The target is a transcriptional regulator of the BadM/Rrf2 family from Bacteroidia, and the binder is a 91-residue minibinder.

Target sequence: MLSKSSEYAIRAMVSVQLQNWEDKRPGVADVAHHIEAPVAFTAKILQTLTRSRLLHSAKGRGGGFFFSDGDDDVTLLQIIKVIEGEGIFHRCGFGLKNCSDDNPCPLHHQYKEVRDGFEKIVKNATVRSLAAKIRDGKAVLNSLEQDDWA

Starting binder: GLGSLTEDDLEELTELYSGMYDPEDDDFDADADRAKEVVARIAGTDDEDEIEHWHNEFFTVFLEARFEHDDDEEAHAEYRREMREVVAANQ

The predicted pose of the binder on its target:
């Protein structure tokens, strides 16, 4: 359902939130290490999120990526739309350009049900909610065995 | 191993990575594509996996230098010094 870029964008946002709660503003290299992604790939993702105003950044020593206390929580849907574009939840599961309720492909109803369910999940999930689960020990962000990350 | 590092390539790579570092950069993809061309020349290879490897290594050096300095000029000078050492060590 999601591209690698969307998967890593969600992980990157959660990584930033977790580190911000520890009073750290991670740079590209720190986020890339935390989400187990290449540095240049991570840089592109963070640039895209910052340009879309879902994330803040500051240059120089003491800078890095961050959320502000007054920010609204960011939904996973917001992140996915920035990365994938607005049309992801209208795509035909059979690849037809004009698939609709009035012009259904053979999979239309079954695929629409799955797609709508997925959209509902990501509409209600937020960066802070995912980060809180990880902070509370109820979920994981990565595969690292110990605290080698910042 | 890496080839040789010309001052022109180092200057160009520094400018490209400075653009990629800026989160407000409109030209990120173009800068990244061009940076990989310069990296390919430094590394003396057309193997995409090797180019990607060195692109990430050289950009990491840039990010570390940038993070240590508030002043752009100081950060870029340190980056150029570090790059000369990295390339020399990997020839």
């Amino acid at each position: 359902m999601l591209s690698k870029s969307s998967e890593y964008a969600i992980r990157a946002m959660v990584s930033v939130q977790l580190q911000n709660w520890e009073d750290k503003r991670p740079g590209v290299a720190d986020v890339a290490h935390h989400i187990e992604a290449p540095v240049a790939f991570t840089a592109k993702i963070l640039q895209t999120l910052t340009r879309s105003r879902l994330l803040h950044s500051a240059k120089g020593r003491g800078g890095g990526f961050f959320f502000s206390d007054g920010d609204d929580d960011v939904t996973l849907l917001q992140i996915i739309k920035v990365i994938e574009g607005e049309g992801i939840f209208h795509r035909c599961g059979f690849g037809l350009k004009n698939c609709s309720d009035d012009n259904p492909c053979p999979l239309h109803h079954q695929y629409k049900e799955v797609r709508d369910g997925f959209e509902k999940i990501v509409k209600n999930a937020t960066v802070r909610s995912l980060a809180a689960k990880i902070r509370d020990g109820k979920a994981v962000l990565n595969s690292l065995e110990q605290d080698d990350w910042a | 191993g890496l080839g040789s590092l010309t001052e022109d390539d180092l200057e160009e790579l520094t400018e490209l990575y400075s653009g990629m570092y800026d989160p407000e950069d409109d030209d990120f993809d173009a800068d990244a594509d061009r940076a990989k061309e310069v990296v390919a020349r430094i590394a003396g290879t057309d193997d995409e996996d090797e180019i990607e490897h060195w692109h990430n290594e050289f950009f990491t050096v840039f990010l570390e230098a940038r993070f240590e300095h508030d002043d752009d000029e100081e950060a870029h000078a340190e980056y150029r010094r570090e790059m000369r050492e990295v390339v020399a060590a990997n020839q």

The site on the target combines a nonpolar helical patch (Val28, Ala29, Val39, Ala40, Ala43) with polar neighbors (Gln47, Thr50, Ser57) and several basic side chains (Lys44, Arg51, Arg53, Lys59, Arg61). All structures and binding outcomes here are computed from models, with nothing measured. Each mutant is made from, and compared with, the best binder so far, called the working design.

The first mutant combines Pro23→Gln and Phe67→Tyr. The binder's loop residue Pro23 rests on target Thr50 and Ser57, while Phe67, in its third helix, grazes target Gly60, Arg61 and Gly63. Predicted affinity decreases sharply, and the model finds no reliable pose. Both mutations add polarity, but either could be responsible.

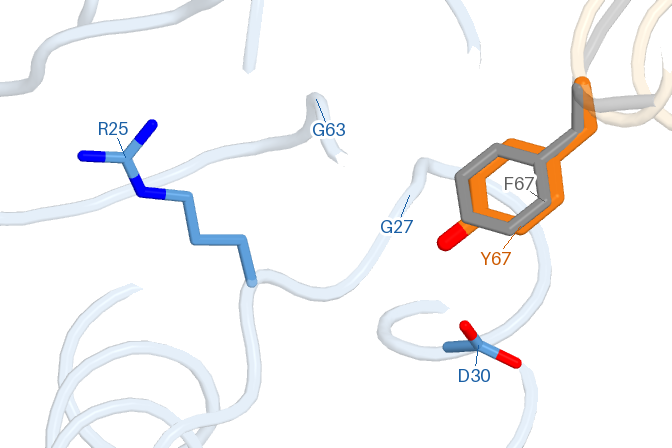
Phe67→Tyr overlaid on the earlier pose, with the old side chain gray, the new one orange, and target Arg25, Gly27, Asp30 and Gly63 blue. Dashes in these pictures mark polar contacts in a single prediction; a bond that most other predictions lack is treated as absent in the text.

Next come Leu63→Tyr and Glu68→Pro, both in the third helix. Leu63 sits against target Val28, and Glu68 makes a backbone hydrogen bond with target Arg61. The pair is computed to be strongly unfavorable, leaving the docking uncertain. Proline may distort the helix, or tyrosine may be too bulky.

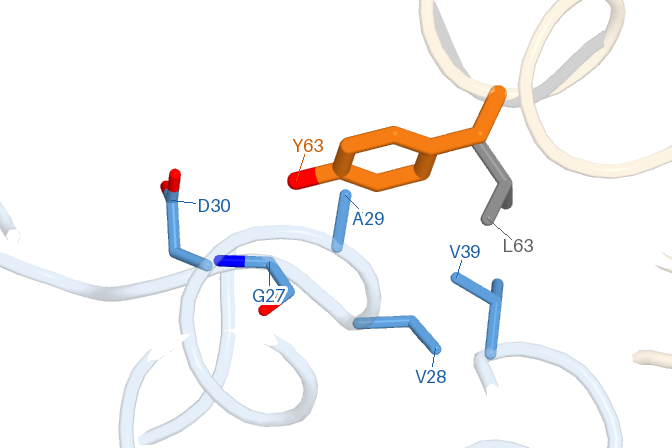
Leu63→Tyr overlaid on the earlier pose, near target Val28, Ala29 and Val39.

Asp25→Asn removes a charge from a loop residue that makes a backbone hydrogen bond with target Gln47. It is predicted to be harmless, though no gain, and is not kept. The bond persists, suggesting it does not need the charge, and binder Asp72 picks up a salt bridge to target Lys59.

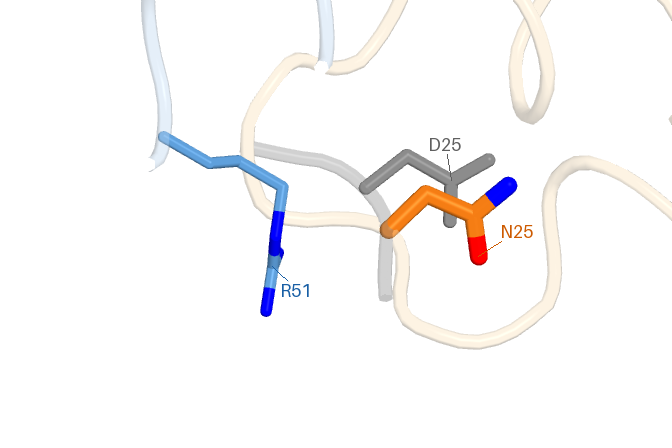
Asp25→Asn, shown with target Arg51.

Asn56→Val replaces a third-helix amide that hydrogen-bonds to the backbone of target Val39 and Ala40. The mutant underperforms badly in silico and has no dependable pose. Valine's side chain cannot hydrogen-bond, so a likely anchor is gone.

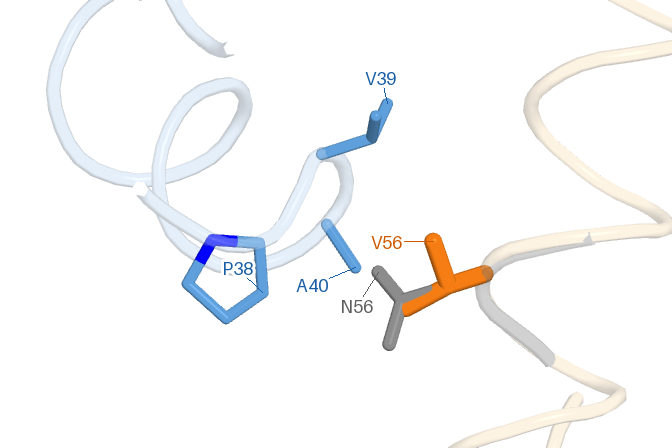
Asn56→Val overlaid on the earlier pose, beside target Pro38, Val39 and Ala40.

Phe59→Tyr adds a hydroxyl to the binder ring lying on target Val39, Ala40 and Ala43. The calculation heavily disfavors it and cannot place the binder with confidence. Burying a hydroxyl against these nonpolar side chains probably costs solvation with little in return.

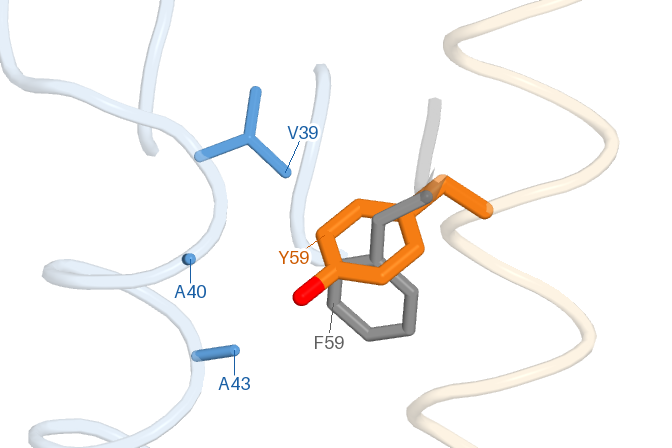
Phe59→Tyr with target Val39, Ala40 and Ala43.

Tyr21→Trp enlarges a first-helix residue that leans on target Lys59. Predicted affinity decreases steeply, with no trustworthy binding mode. The indole may not fit, or the hydroxyl may be missed; the contacts cannot say which.

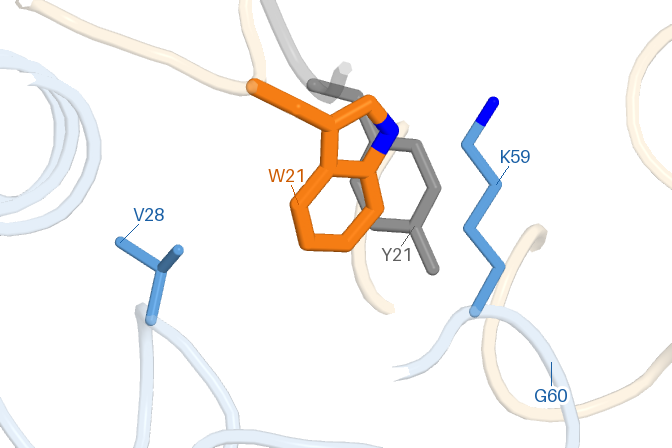
Tyr21→Trp overlaid on the earlier pose, near target Val28, Lys59 and Gly60.

Glu68→Tyr revisits the binder's backbone hydrogen bond with target Arg61. It is predicted to be very harmful, and the pose becomes uncertain. A backbone bond need not depend on the side chain, so the trouble may be the ring's bulk.

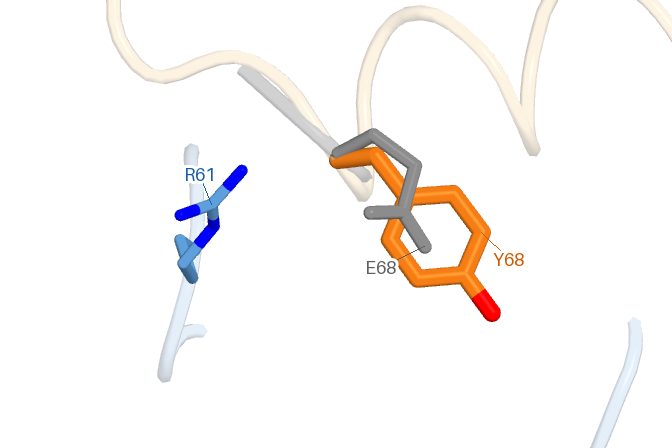
Glu68→Tyr overlaid on the earlier pose, next to target Arg61.

Leu63→Val shortens the side chain that meets target Val28. The mutant underperforms in silico, clearly though less severely than the other losses so far, and docks without confidence. Valine has less reach and suits helices less well, either of which could loosen the packing.

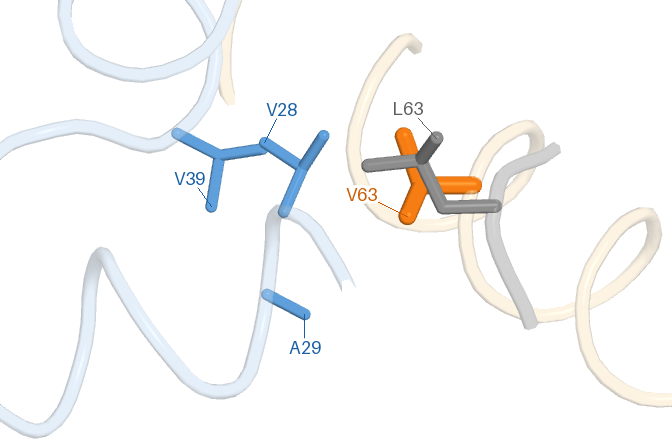
Leu63→Val with target Val28, Ala29 and Val39.

Pro23→Tyr and Leu63→Thr together alter the binder's contacts with target Thr50 and Ser57 and with target Val28, respectively. The result is computed to be highly unfavorable, with no settled pose. Threonine is short and branched like valine, and polar besides, but crowding by the tyrosine could matter too.

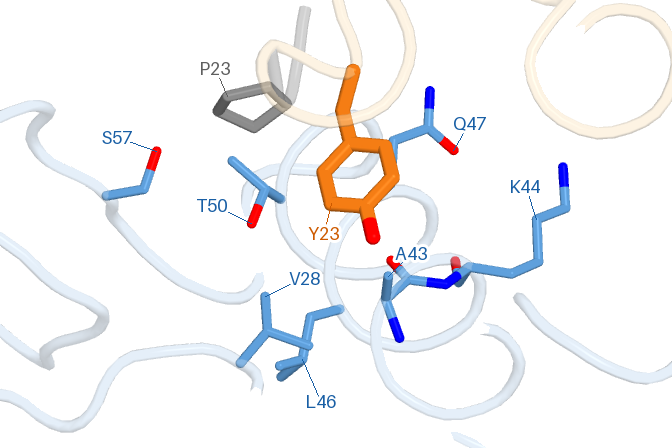
Pro23→Tyr overlaid on the earlier pose, among target residues including Gln47, Thr50 and Ser57.

Phe28→Tyr changes the second-helix ring nestled against target Ala43, Lys44 and Gln47. Predicted affinity decreases greatly, and no credible complex emerges. Although lysine and glutamine have polar tips, the ring probably lies along their carbon stems, where a hydroxyl may find neither room nor a partner.

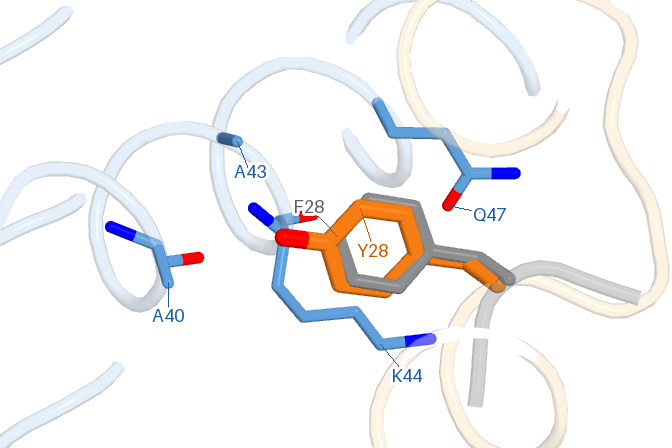
Phe28→Tyr overlaid on the earlier pose, with target Ala40, Ala43, Lys44 and Gln47.

Glu24→Ile is paired with Leu63→Phe. In the binder's loop, Glu24 makes a backbone hydrogen bond with target Arg51, while Leu63 is again the contact to target Val28. The mutant is strongly disfavored by the calculation, its placement unresolved. Losing an acid near arginine and forcing a ring into leucine's space are both plausible causes.

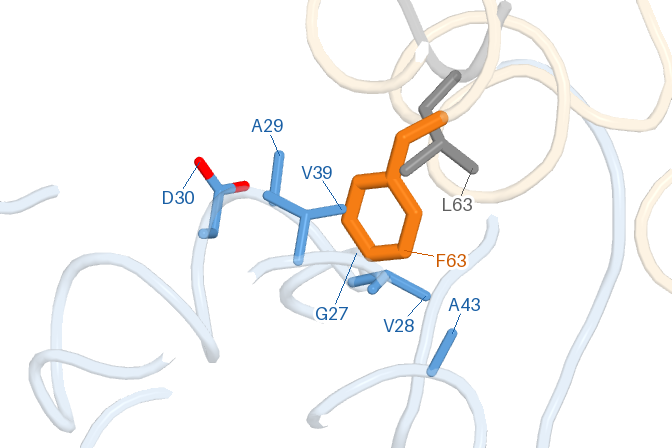
Leu63→Phe overlaid on the earlier pose, near target Val28, Ala29, Val39 and Ala43.

Asp22→Pro and Asp29→Ile replace two binder acids, which form salt bridges with target Lys59 and Lys44, respectively. Together they are predicted to be severely harmful, and the model cannot settle on a pose. Neither replacement can pair with lysine, and proline also constrains the loop, though the blame cannot be divided.

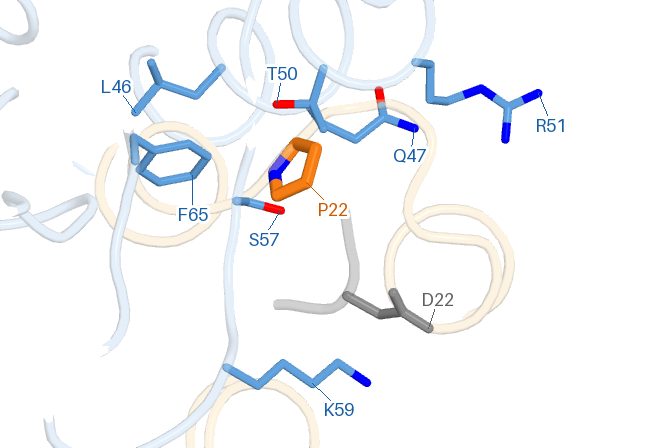
Asp22→Pro overlaid on the earlier pose, with target residues including Thr50, Arg51, Ser57 and Lys59.

Thr60→Glu lengthens a third-helix residue that only brushes target Val39. Predicted affinity increases, and this becomes the working design. Glu60 hydrogen-bonds to target His33 and lies against Val39, while binder Asn56 and Asp70 gain packing on target Val39 and Arg61, respectively. Glutamate likely suits this edge because its stem covers the valine while its tip reaches a polar partner.

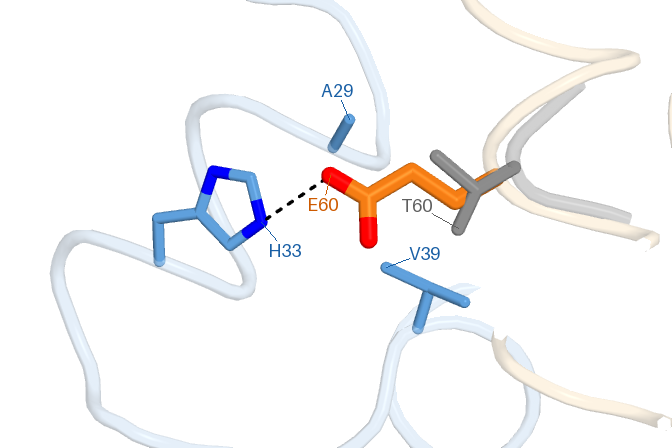
Thr60→Glu with target Ala29, His33 and Val39.

Phe67→Asp swaps out a ring that, in this working design, merely skims target Gly63. The mutant outperforms it in silico by a wide margin and is carried forward. The contacts do not explain this, since Asp67 lands near the like charge of target Asp30. Shedding a poorly packed ring may help, as might extra negative charge facing a mostly basic site.

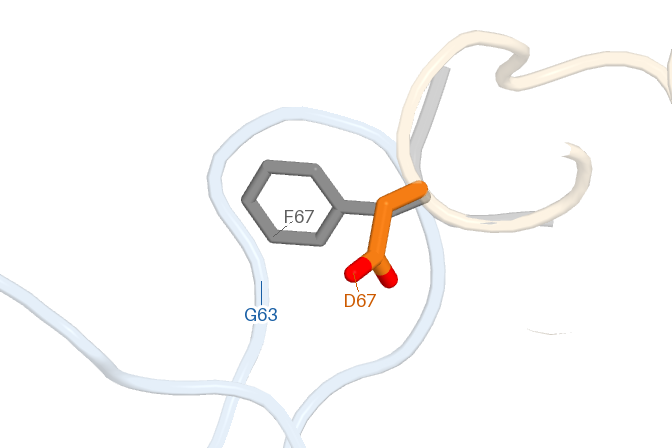
Phe67→Asp, shown with target Gly63.

Asp25→Asn returns, now with Glu57→Val. Asp25 still has its backbone hydrogen bond with target Gln47, and Glu57, in the third helix, has no consistent target contact. The pair is computed to be favorable and joins the working design. Asn25 only grazes Gln47 and Val57 makes no stable contact, but binder Pro23 now meets target Phe65, and binder Glu24 gains a salt bridge to target Arg53. The loop may have reseated. Asn25 alone was neutral in an earlier background, which does not establish that Val57 deserves the credit.

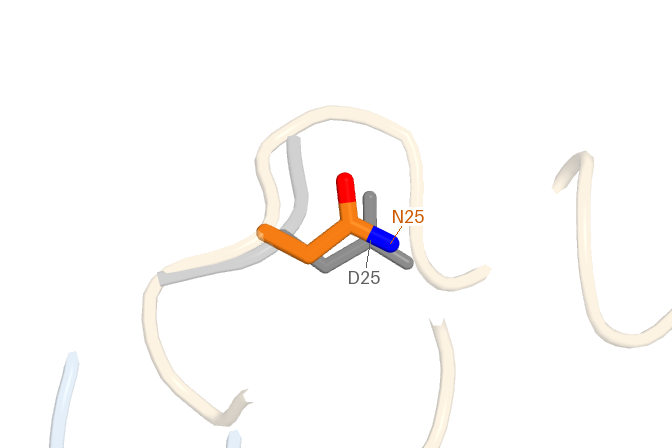
Asp25→Asn, with no target residue close enough to be drawn.

Another mutant joins Pro23→Leu with Glu68→Ala. Pro23 now rests on target Thr50 and Phe65, and Glu68 no longer contacts the target consistently. Predicted affinity is essentially unchanged, so neither is kept. Leu23 keeps proline's contacts, adds packing on target Gln47 and makes a backbone hydrogen bond with Arg51; Ala68 brushes target Arg61, and Asn25 regains its backbone bond with Gln47. However, binder Glu24 loses its salt bridges to target Arg51 and Arg53, and Leu63 loses contact with target Ala29. The gains and losses may cancel.

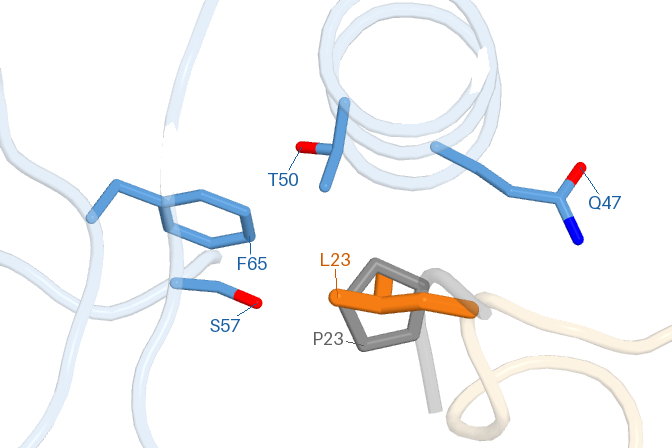
Pro23→Leu with target Gln47, Thr50, Ser57 and Phe65.

The best design overall therefore carries Asp25→Asn, Glu57→Val, Thr60→Glu and Phe67→Asp. Its predicted binding is far better than the starting binder's, and its interface is modeled with confidence.

Final binder: GLGSLTEDDLEELTELYSGMYDPENDDFDADADRAKEVVARIAGTDDEDEIEHWHNVFFEVFLEARDEHDDDEEAHAEYRREMREVVAANQ

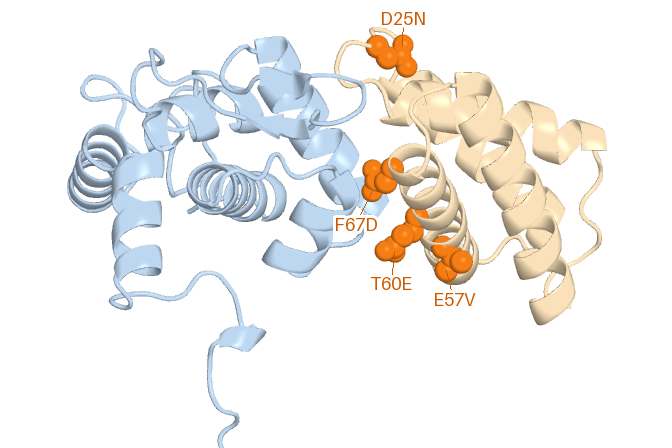
The final complex, with the target pale blue, the binder pale orange, and side chains that differ from the start as orange spheres.

Against this target, the predictions favor a closely fitted nonpolar center: binder Phe28 on target Ala43, Lys44 and Gln47, binder Phe59 on Val39, Ala40 and Ala43, and binder Leu63 on Val28, Ala29 and Val39. Beside it, they favor Asn56 to hydrogen-bond to the target backbone at Val39 and Ala40, and Glu60 to lie along Val39, although its bond to His33 does not persist in the final model. Binder position 23 covers target Thr50 and Phe65 with proline, or possibly leucine.

Around that center, the models favor acids facing the target's bases: binder Glu24 with Arg51 and Arg53, Asp26 with Arg51, Asp29 with Lys44, and Asp70 with Arg61. They also prefer aspartate to phenylalanine at binder position 67, for unclear reasons.

The calculations argue against tyrosine at binder positions 28, 59 or 68, tryptophan at 21, and valine at 56 or 63. Other replacements for Leu63, and the removal of acids at 22, 24 and 29, fare poorly only in double mutants, so those warnings are less certain.